# A nanobody at a leucine-bearing loop

A single leucine in a loop of the target draws the framework, CDR2 and CDR3 of our starting nanobody around it. The target is the bifunctional adenosylcobinamide kinase/adenosylcobinamide-phosphate guanylyltransferase of Metabacillus fastidiosus. All structures and binding effects here are computed rather than measured.

Target sequence: MHFVCGGAFQGKKKWVKSFYKLDDEQCRCFNGYSELVFPDLSSCNGIVIIEGIEMMIQSFGSVNARQEFRSILEQWMDWILSSVQNKLIIIGCEIGMGIVPLEKENRVWRDIVGWCYQDIAARASRVDKVWCGLAERLK

Starting nanobody: EVQLVESGGGLVQPGGSLTLSCAASGFTFSSYNMAWYRQAPGKKRELVAFITIDGNIFYMDSVKGRFTISRDNAKNSVYLQMNSLRAEDTAVYYCAAVNQRLGTMSWGQGTLVTVSS

Co-folded model of the target and the binder:
Amino acid sequence: MHFVCGGAFQGKKKWVKSFYKLDDEQCRCFNGYSELVFPDLSSCNGIVIIEGIEMMIQSFGSVNARQEFRSILEQWMDWILSSVQNKLIIIGCEIGMGIVPLEKENRVWRDIVGWCYQDIAARASRVDKVWCGLAERLK
Amino acid sequence: EVQLVESGGGLVQPGGSLTLSCAASGFTFSSYNMAWYRQAPGKKRELVAFITIDGNIFYMDSVKGRFTISRDNAKNSVYLQMNSLRAEDTAVYYCAAVNQRLGTMSWGQGTLVTVSS
Repeated sequence: MHFVCGGAFQGKKKWVKSFYKLDDEQCRCFNGYSELVFPDLSSCNGIVIIEGIEMMIQSFGSVNARQEFRSILEQWMDWILSSVQNKLIIIGCEIGMGIVPLEKENRVWRDIVGWCYQDIAARASRVDKVWCGLAERLK
Repeated sequence: EVQLVESGGGLVQPGGSLTLSCAASGFTFSSYNMAWYRQAPGKKRELVAFITIDGNIFYMDSVKGRFTISRDNAKNSVYLQMNSLRAEDTAVYYCAAVNQRLGTMSWGQGTLVTVSS
């Protein structure tokens, strides 16, 4: 599993596609800004890109969101292990970078997303931070 | 069966206001997160705002401070108050019900909002 993080508009998806030398027909892409639900990968084969993971996490909206997200990560890890051709790239926007939450609920949301990002990074075989189209490998 | 019916769309001048309503039926409304999406001509459908069962609210940066989402569980309804409307807000607005446990989203038919002088 490859985790790619960075601020909004930093070119994360473009970098991923360049790094793996992908076109739009070579991968299955899911976008949390388009659909708020976590994808079921059991019917997918090959390379999957999940972007906007912060939106999918936030759409739980419950205090148990971290525990429920860990269950989803287990299902995705099982999918990765089911075939050598399966590769998962998760793209997440860094929350609260340069922006201070105005409301209590926004701070809770930031903390939950941050904890879920720690859980992704702990399970990832590779982690990159993208800034201004440039990647720094962190794991 | 989930049913979502949007209303309140129309023609409005820049700087004007509209309130969109979405009436929901066929499910336990209080158990669903609710969202507003919009689709401008020739563009992909994009998230505008959502409200969870726990009352957590999110707005896209393009609408934050201008739009207000709310829900009324007693009336099985979700609302979008749109203020300070701009030409770029012109779109078909869709109500959506989100079921994370089933991994599904249900959509309304949409209501057209046109912002033009």

Numbering is sequential along each chain. Each mutant is compared with the reference, the best design so far.

## R101K

The binder's Arg101, in CDR3, has no steady target contact. How does lysine alter the interaction?

The predicted interaction is essentially unaltered, and arginine stays. Lysine finds no lasting partner either.

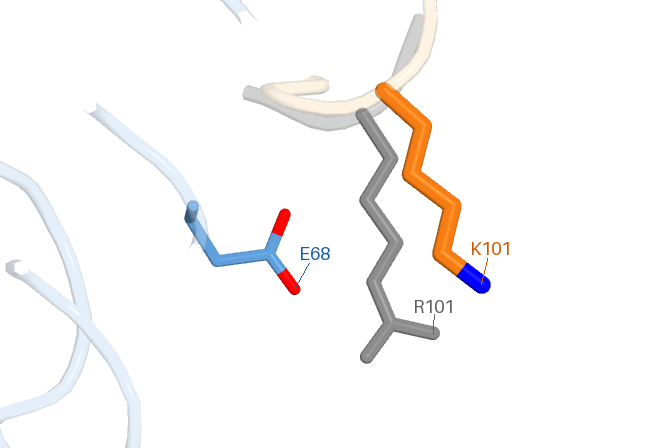
R101K near target Glu68, with the old side chain gray, the new one orange and the target blue. Only one of the repeated predictions is pictured each time, with dashes for its possible hydrogen bonds; the text follows the consensus of the predictions, so the two can differ.

## M105N

Met105, in CDR3, rests against the target's Glu35. Is an asparagine mutant going to bind worse?

Yes, it is predicted to, so we keep methionine. Asparagine cannot be placed reliably; it may be too short to reach the loop.

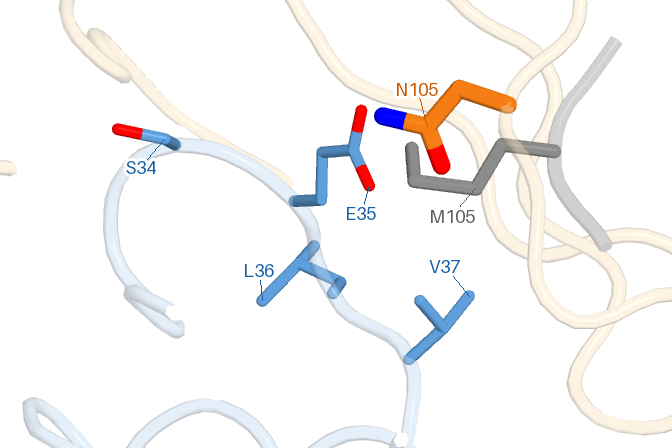
M105N beside target residues Ser34 to Val37.

## D54H

Asp54, in CDR2, grazes the target's Gly61, Ser62 and Val63. Would histidine be a favourable change?

It is neutral in the model and is not kept. Histidine leans on Gly61 and hydrogen-bonds to its backbone, but the binder's Gln100 loses its bond to target Phe38, perhaps cancelling the gain.

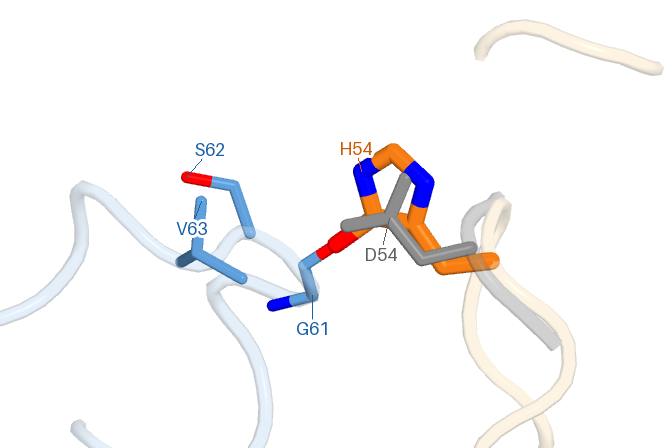
D54H with target Gly61, Ser62 and Val63.

## I57L

Ile57, also in CDR2, makes no persistent contact with the target. What does leucine do to the interaction?

Computed binding hardly moves, and the reference stands. Leucine's placement is uncertain, but this position probably contributes little.

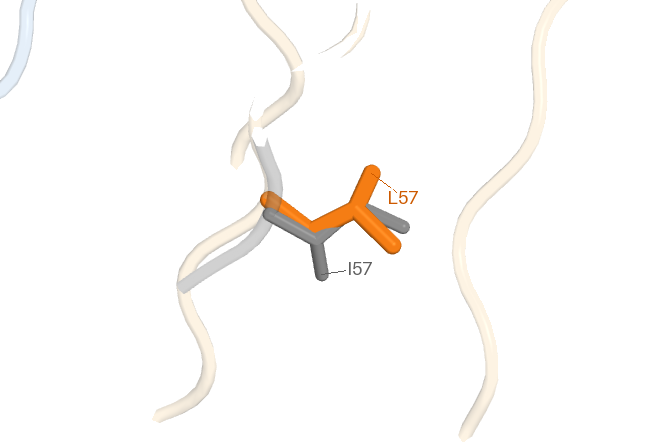
I57L, with no target residue near enough to draw.

## G103M

Gly103, in CDR3, only brushes the target's Val37. Will the mutant bind worse with methionine here?

No, it is predicted to bind better and becomes the reference. Methionine reaches target Asp40 and Ile72. The binder's Tyr37 also gains a hydrogen bond to the backbone of target Leu36, and its Val98 meets target Val37. A long, flexible side chain plausibly covers surface that glycine leaves open.

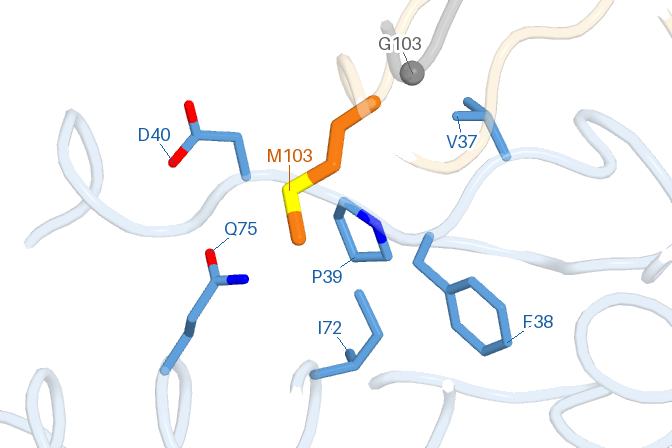
G103M among target residues including Val37, Pro39, Asp40 and Ile72.

## V98T

Val98, in CDR3, now touches the target's Leu36 and Val37. Is threonine, similar in shape but polar, favourable?

The prediction is neutral, so valine remains. Threonine only skims Leu36, while the binder's Thr52 picks up target Ser59, which may compensate.

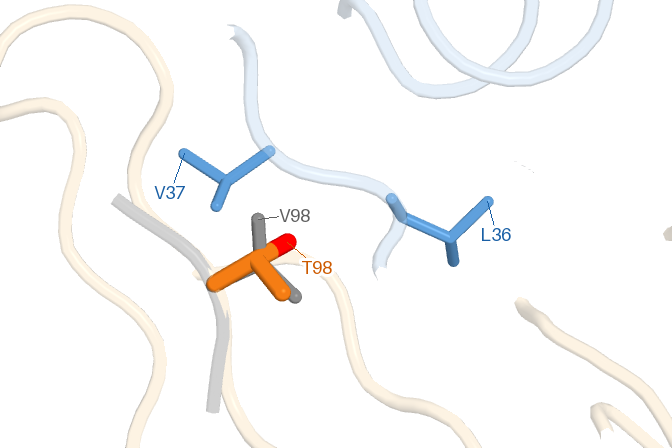
V98T facing target Leu36 and Val37.

## D54E

In this reference, the binder's Asp54 lies against target Gly61 and hydrogen-bonds to the backbone of Ser62. How does a longer acid change things?

Modelled binding is about the same, and we retain aspartate. Glutamate settles on Ser62, and the binder's Phe50 loses contact with target Met55. This loop seems to accept several partners.

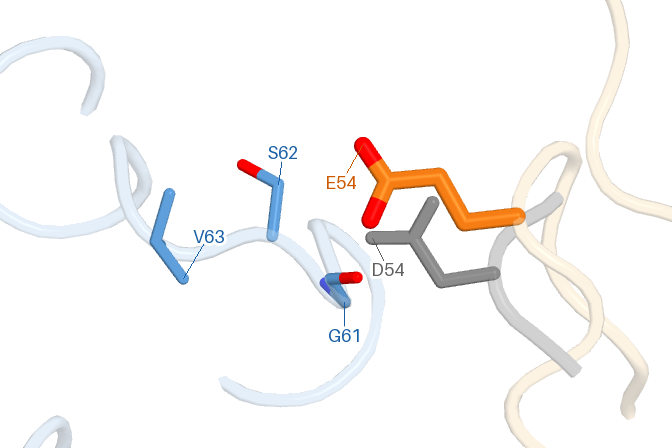
D54E alongside target Gly61, Ser62 and Val63.

## Q100K

Gln100, in CDR3, hydrogen-bonds to the target's Ser59 and to its backbone at Leu36 and Phe38, while touching Val37, Phe38 and Phe60. Does lysine make binding worse?

Yes, the prediction is worse, and glutamine stays. Lysine has no well-defined position. An amide both donates and accepts hydrogen bonds, whereas lysine only donates, so it probably cannot sustain this network.

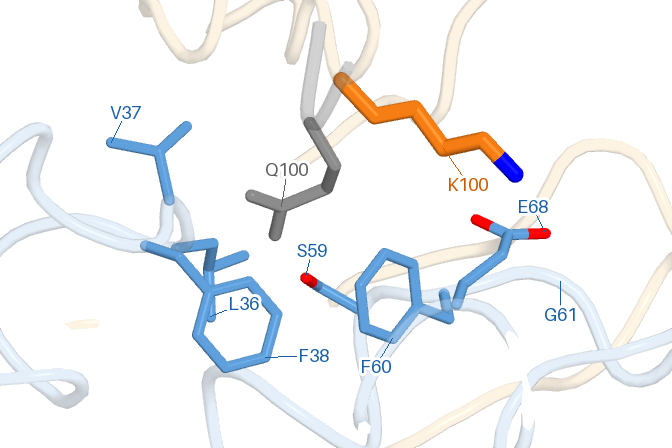
Q100K amid target residues including Leu36, Phe38, Ser59 and Phe60.

## M105Q

The binder's Met105 now contacts target Glu35 and Val37. Would you call glutamine a favourable substitution?

It is computed to be favourable, and this mutant becomes the reference. Glutamine preserves both contacts and adds hydrogen bonds to the target backbone at Leu36 and Val37. Being one carbon longer than asparagine may bring its amide within reach. Elsewhere, the binder's Asn56 gains a bond to the backbone of target Gly61, while its Phe50 and Asp54 lose their holds on target Met55 and Ser62.

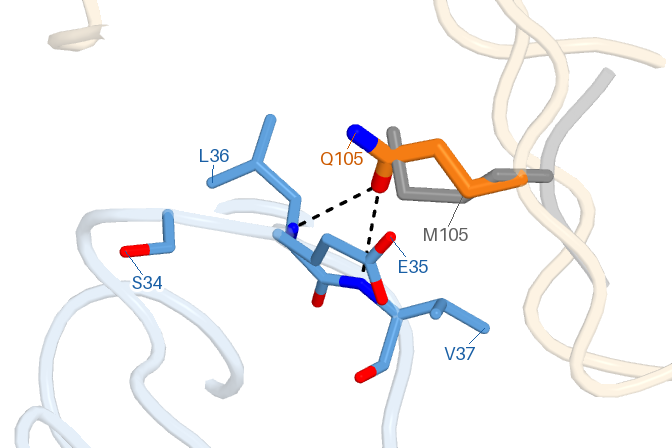
M105Q next to target residues Ser34 to Val37.

## N33V

Asn33, in CDR1, hydrogen-bonds to the backbone of the target's Ser59. How does valine affect the interaction?

The predicted interaction is enhanced, giving a new reference. Valine only grazes target Leu36 and Ser59, so its own contacts do not explain the gain. It may let CDR2 settle: the binder's Phe50, Thr52 and Asp54 now engage target Met55, Ser59 and Ser62 respectively, although its Asn56 releases target Gly61.

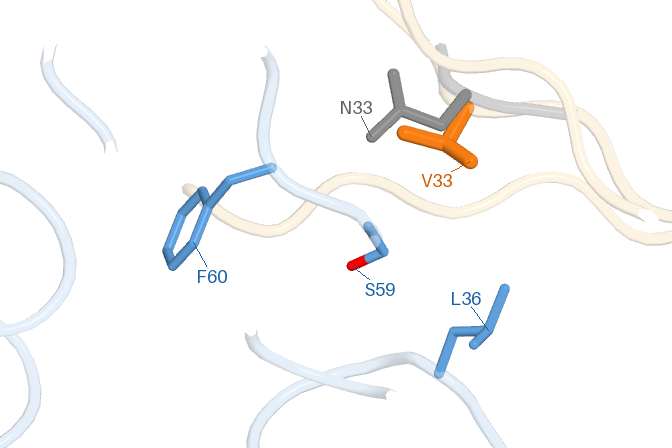
N33V near target Leu36, Ser59 and Phe60.

## F58H

Phe58, in CDR2, sits against Met55 in a target helix. Is a histidine mutant going to bind worse?

No, it is expected to bind about equally, and phenylalanine stays. The smaller ring still touches Met55, which is apparently enough.

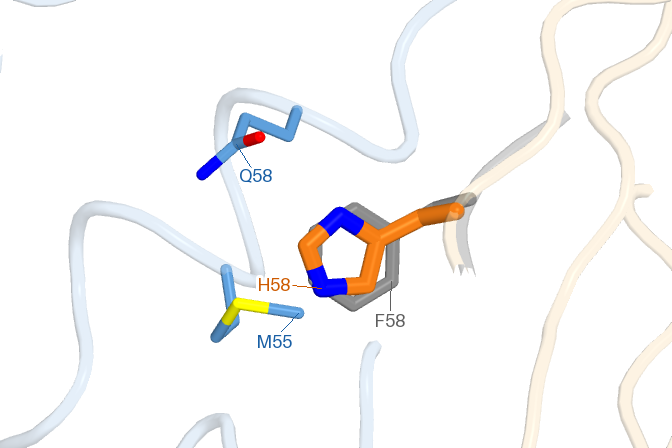
F58H with target Met55 and Gln58.

## R101K on the current reference

The binder's Arg101 still lacks a steady partner. Is lysine favourable in these new surroundings?

It neither helps nor harms predicted binding and is set aside. Its faint contact with target Glu68 is presumably too slight to matter.

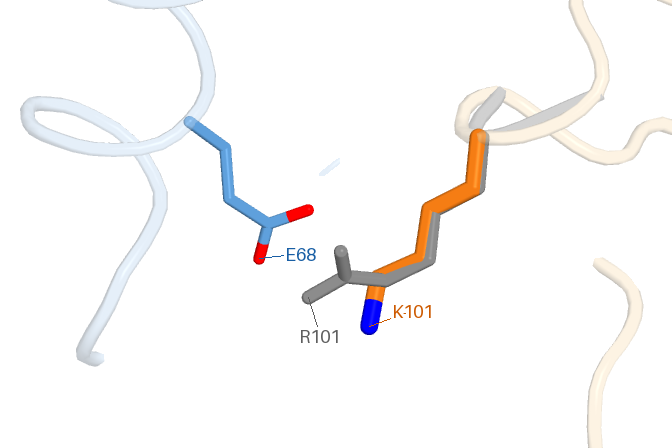
R101K and target Glu68.

## T104I

Thr104, in CDR3, just skims the target's Val37. How does isoleucine alter the interaction?

The modelled interaction is much the same, so threonine remains. Isoleucine also only skims Val37, suggesting that its extra hydrophobic surface goes unused.

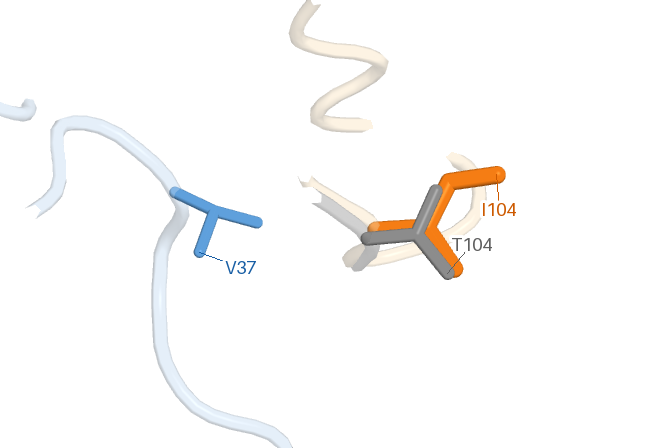
T104I beside target Val37.

## V98W

The binder's Val98 still nestles against target Leu36 and Val37. Will tryptophan bind worse?

Yes, far worse by prediction, and we keep valine. Tryptophan touches the same pair, and the binder's Thr52 gains target Gly61. However, the binder's Phe50 and Met60 lose target Met55 and Tyr33, and its Asp54 loses a bond to target Ser62. Since small threonine is tolerated, bulk probably wedges the surfaces apart.

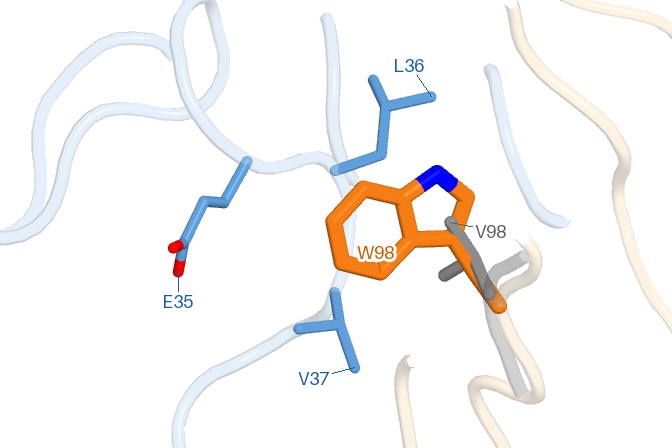
V98W against target Glu35, Leu36 and Val37.

## F58M

The binder's Phe58 has target Met55 as its partner. Is trading the ring for methionine favourable?

The computed effect is neutral, and the reference holds. Methionine touches target Met55 and Gln58, but the binder's Phe50 loses Met55 and its Asp54 loses a bond to target Ser62. These shifts may balance.

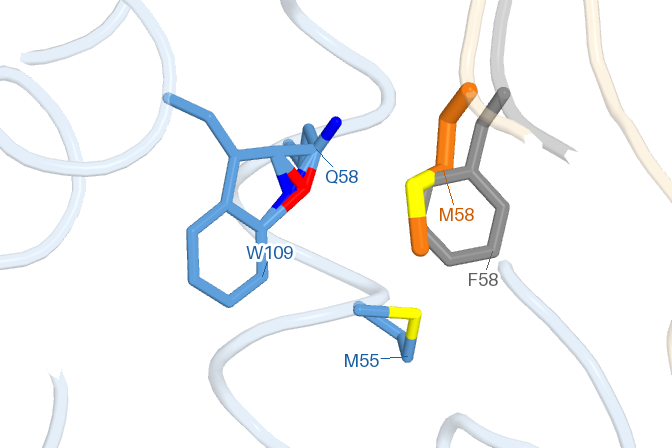
F58M with target Met55, Gln58 and Trp109.

## Q105Y

The binder's Gln105 touches target Glu35 and Val37 and bonds to the backbone of Leu36 and Val37. What does tyrosine do to the interaction?

The predicted interaction is greatly diminished, so glutamine stays. Local contacts do not explain this, since tyrosine keeps them all. The binder's Gln100 even gains a bond to the backbone of target Met56, but its Thr52 leaves target Ser59 and its Asp54 loses its bonds to target Ser62. The large ring may tilt CDR2 away.

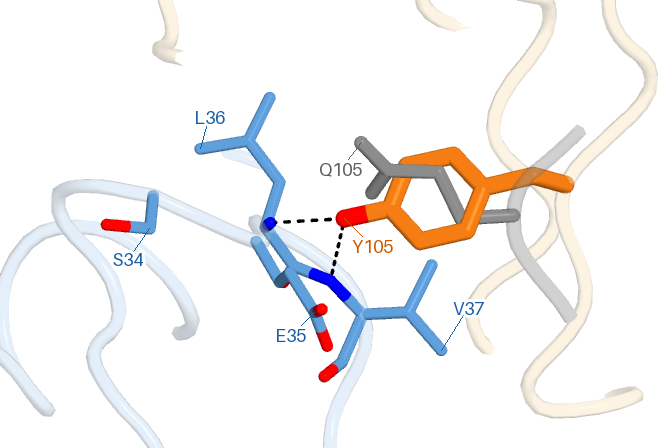
Q105Y along target residues Ser34 to Val37.

## G103M+M105Q+N33V

The best design overall carries these three substitutions and is predicted to bind far better than the start, with a confidently modelled interface.

Final nanobody: EVQLVESGGGLVQPGGSLTLSCAASGFTFSSYVMAWYRQAPGKKRELVAFITIDGNIFYMDSVKGRFTISRDNAKNSVYLQMNSLRAEDTAVYYCAAVNQRLMTQSWGQGTLVTVSS

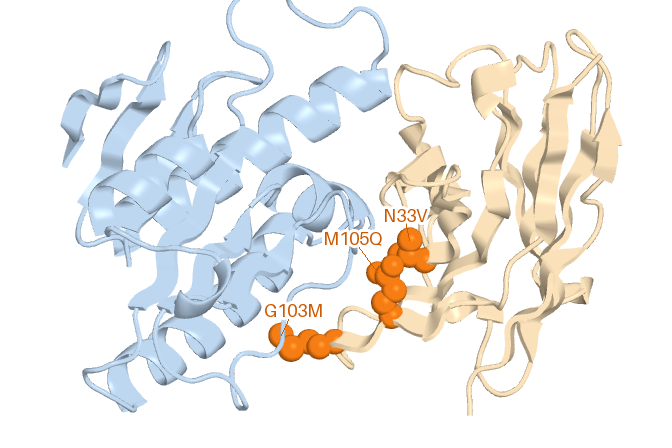
The final complex, with the target pale blue, the binder pale orange and the G103M+M105Q+N33V side chains as orange spheres.

So what does this target want? Along its loop from Tyr33 to Asp40, the predictions favour glutamines at binder positions 100 and 105 to bond to the backbone, and methionine at 103, which finally rests on target Pro39 and Asp40. Around target Leu36, they favour the hydrophobic cradle of the binder's Leu47, Phe50 and compact Val98, with valine nearby at 33. Phe50 also bridges to the target helix bearing Met55.

Binder positions 54, 57, 58, 101 and 104 tolerate the substitutions tried. The predictions argue against lysine at 100, a shortened amide at 105, and bulky aromatics at 98 or 105, even when those rings preserve the local contacts.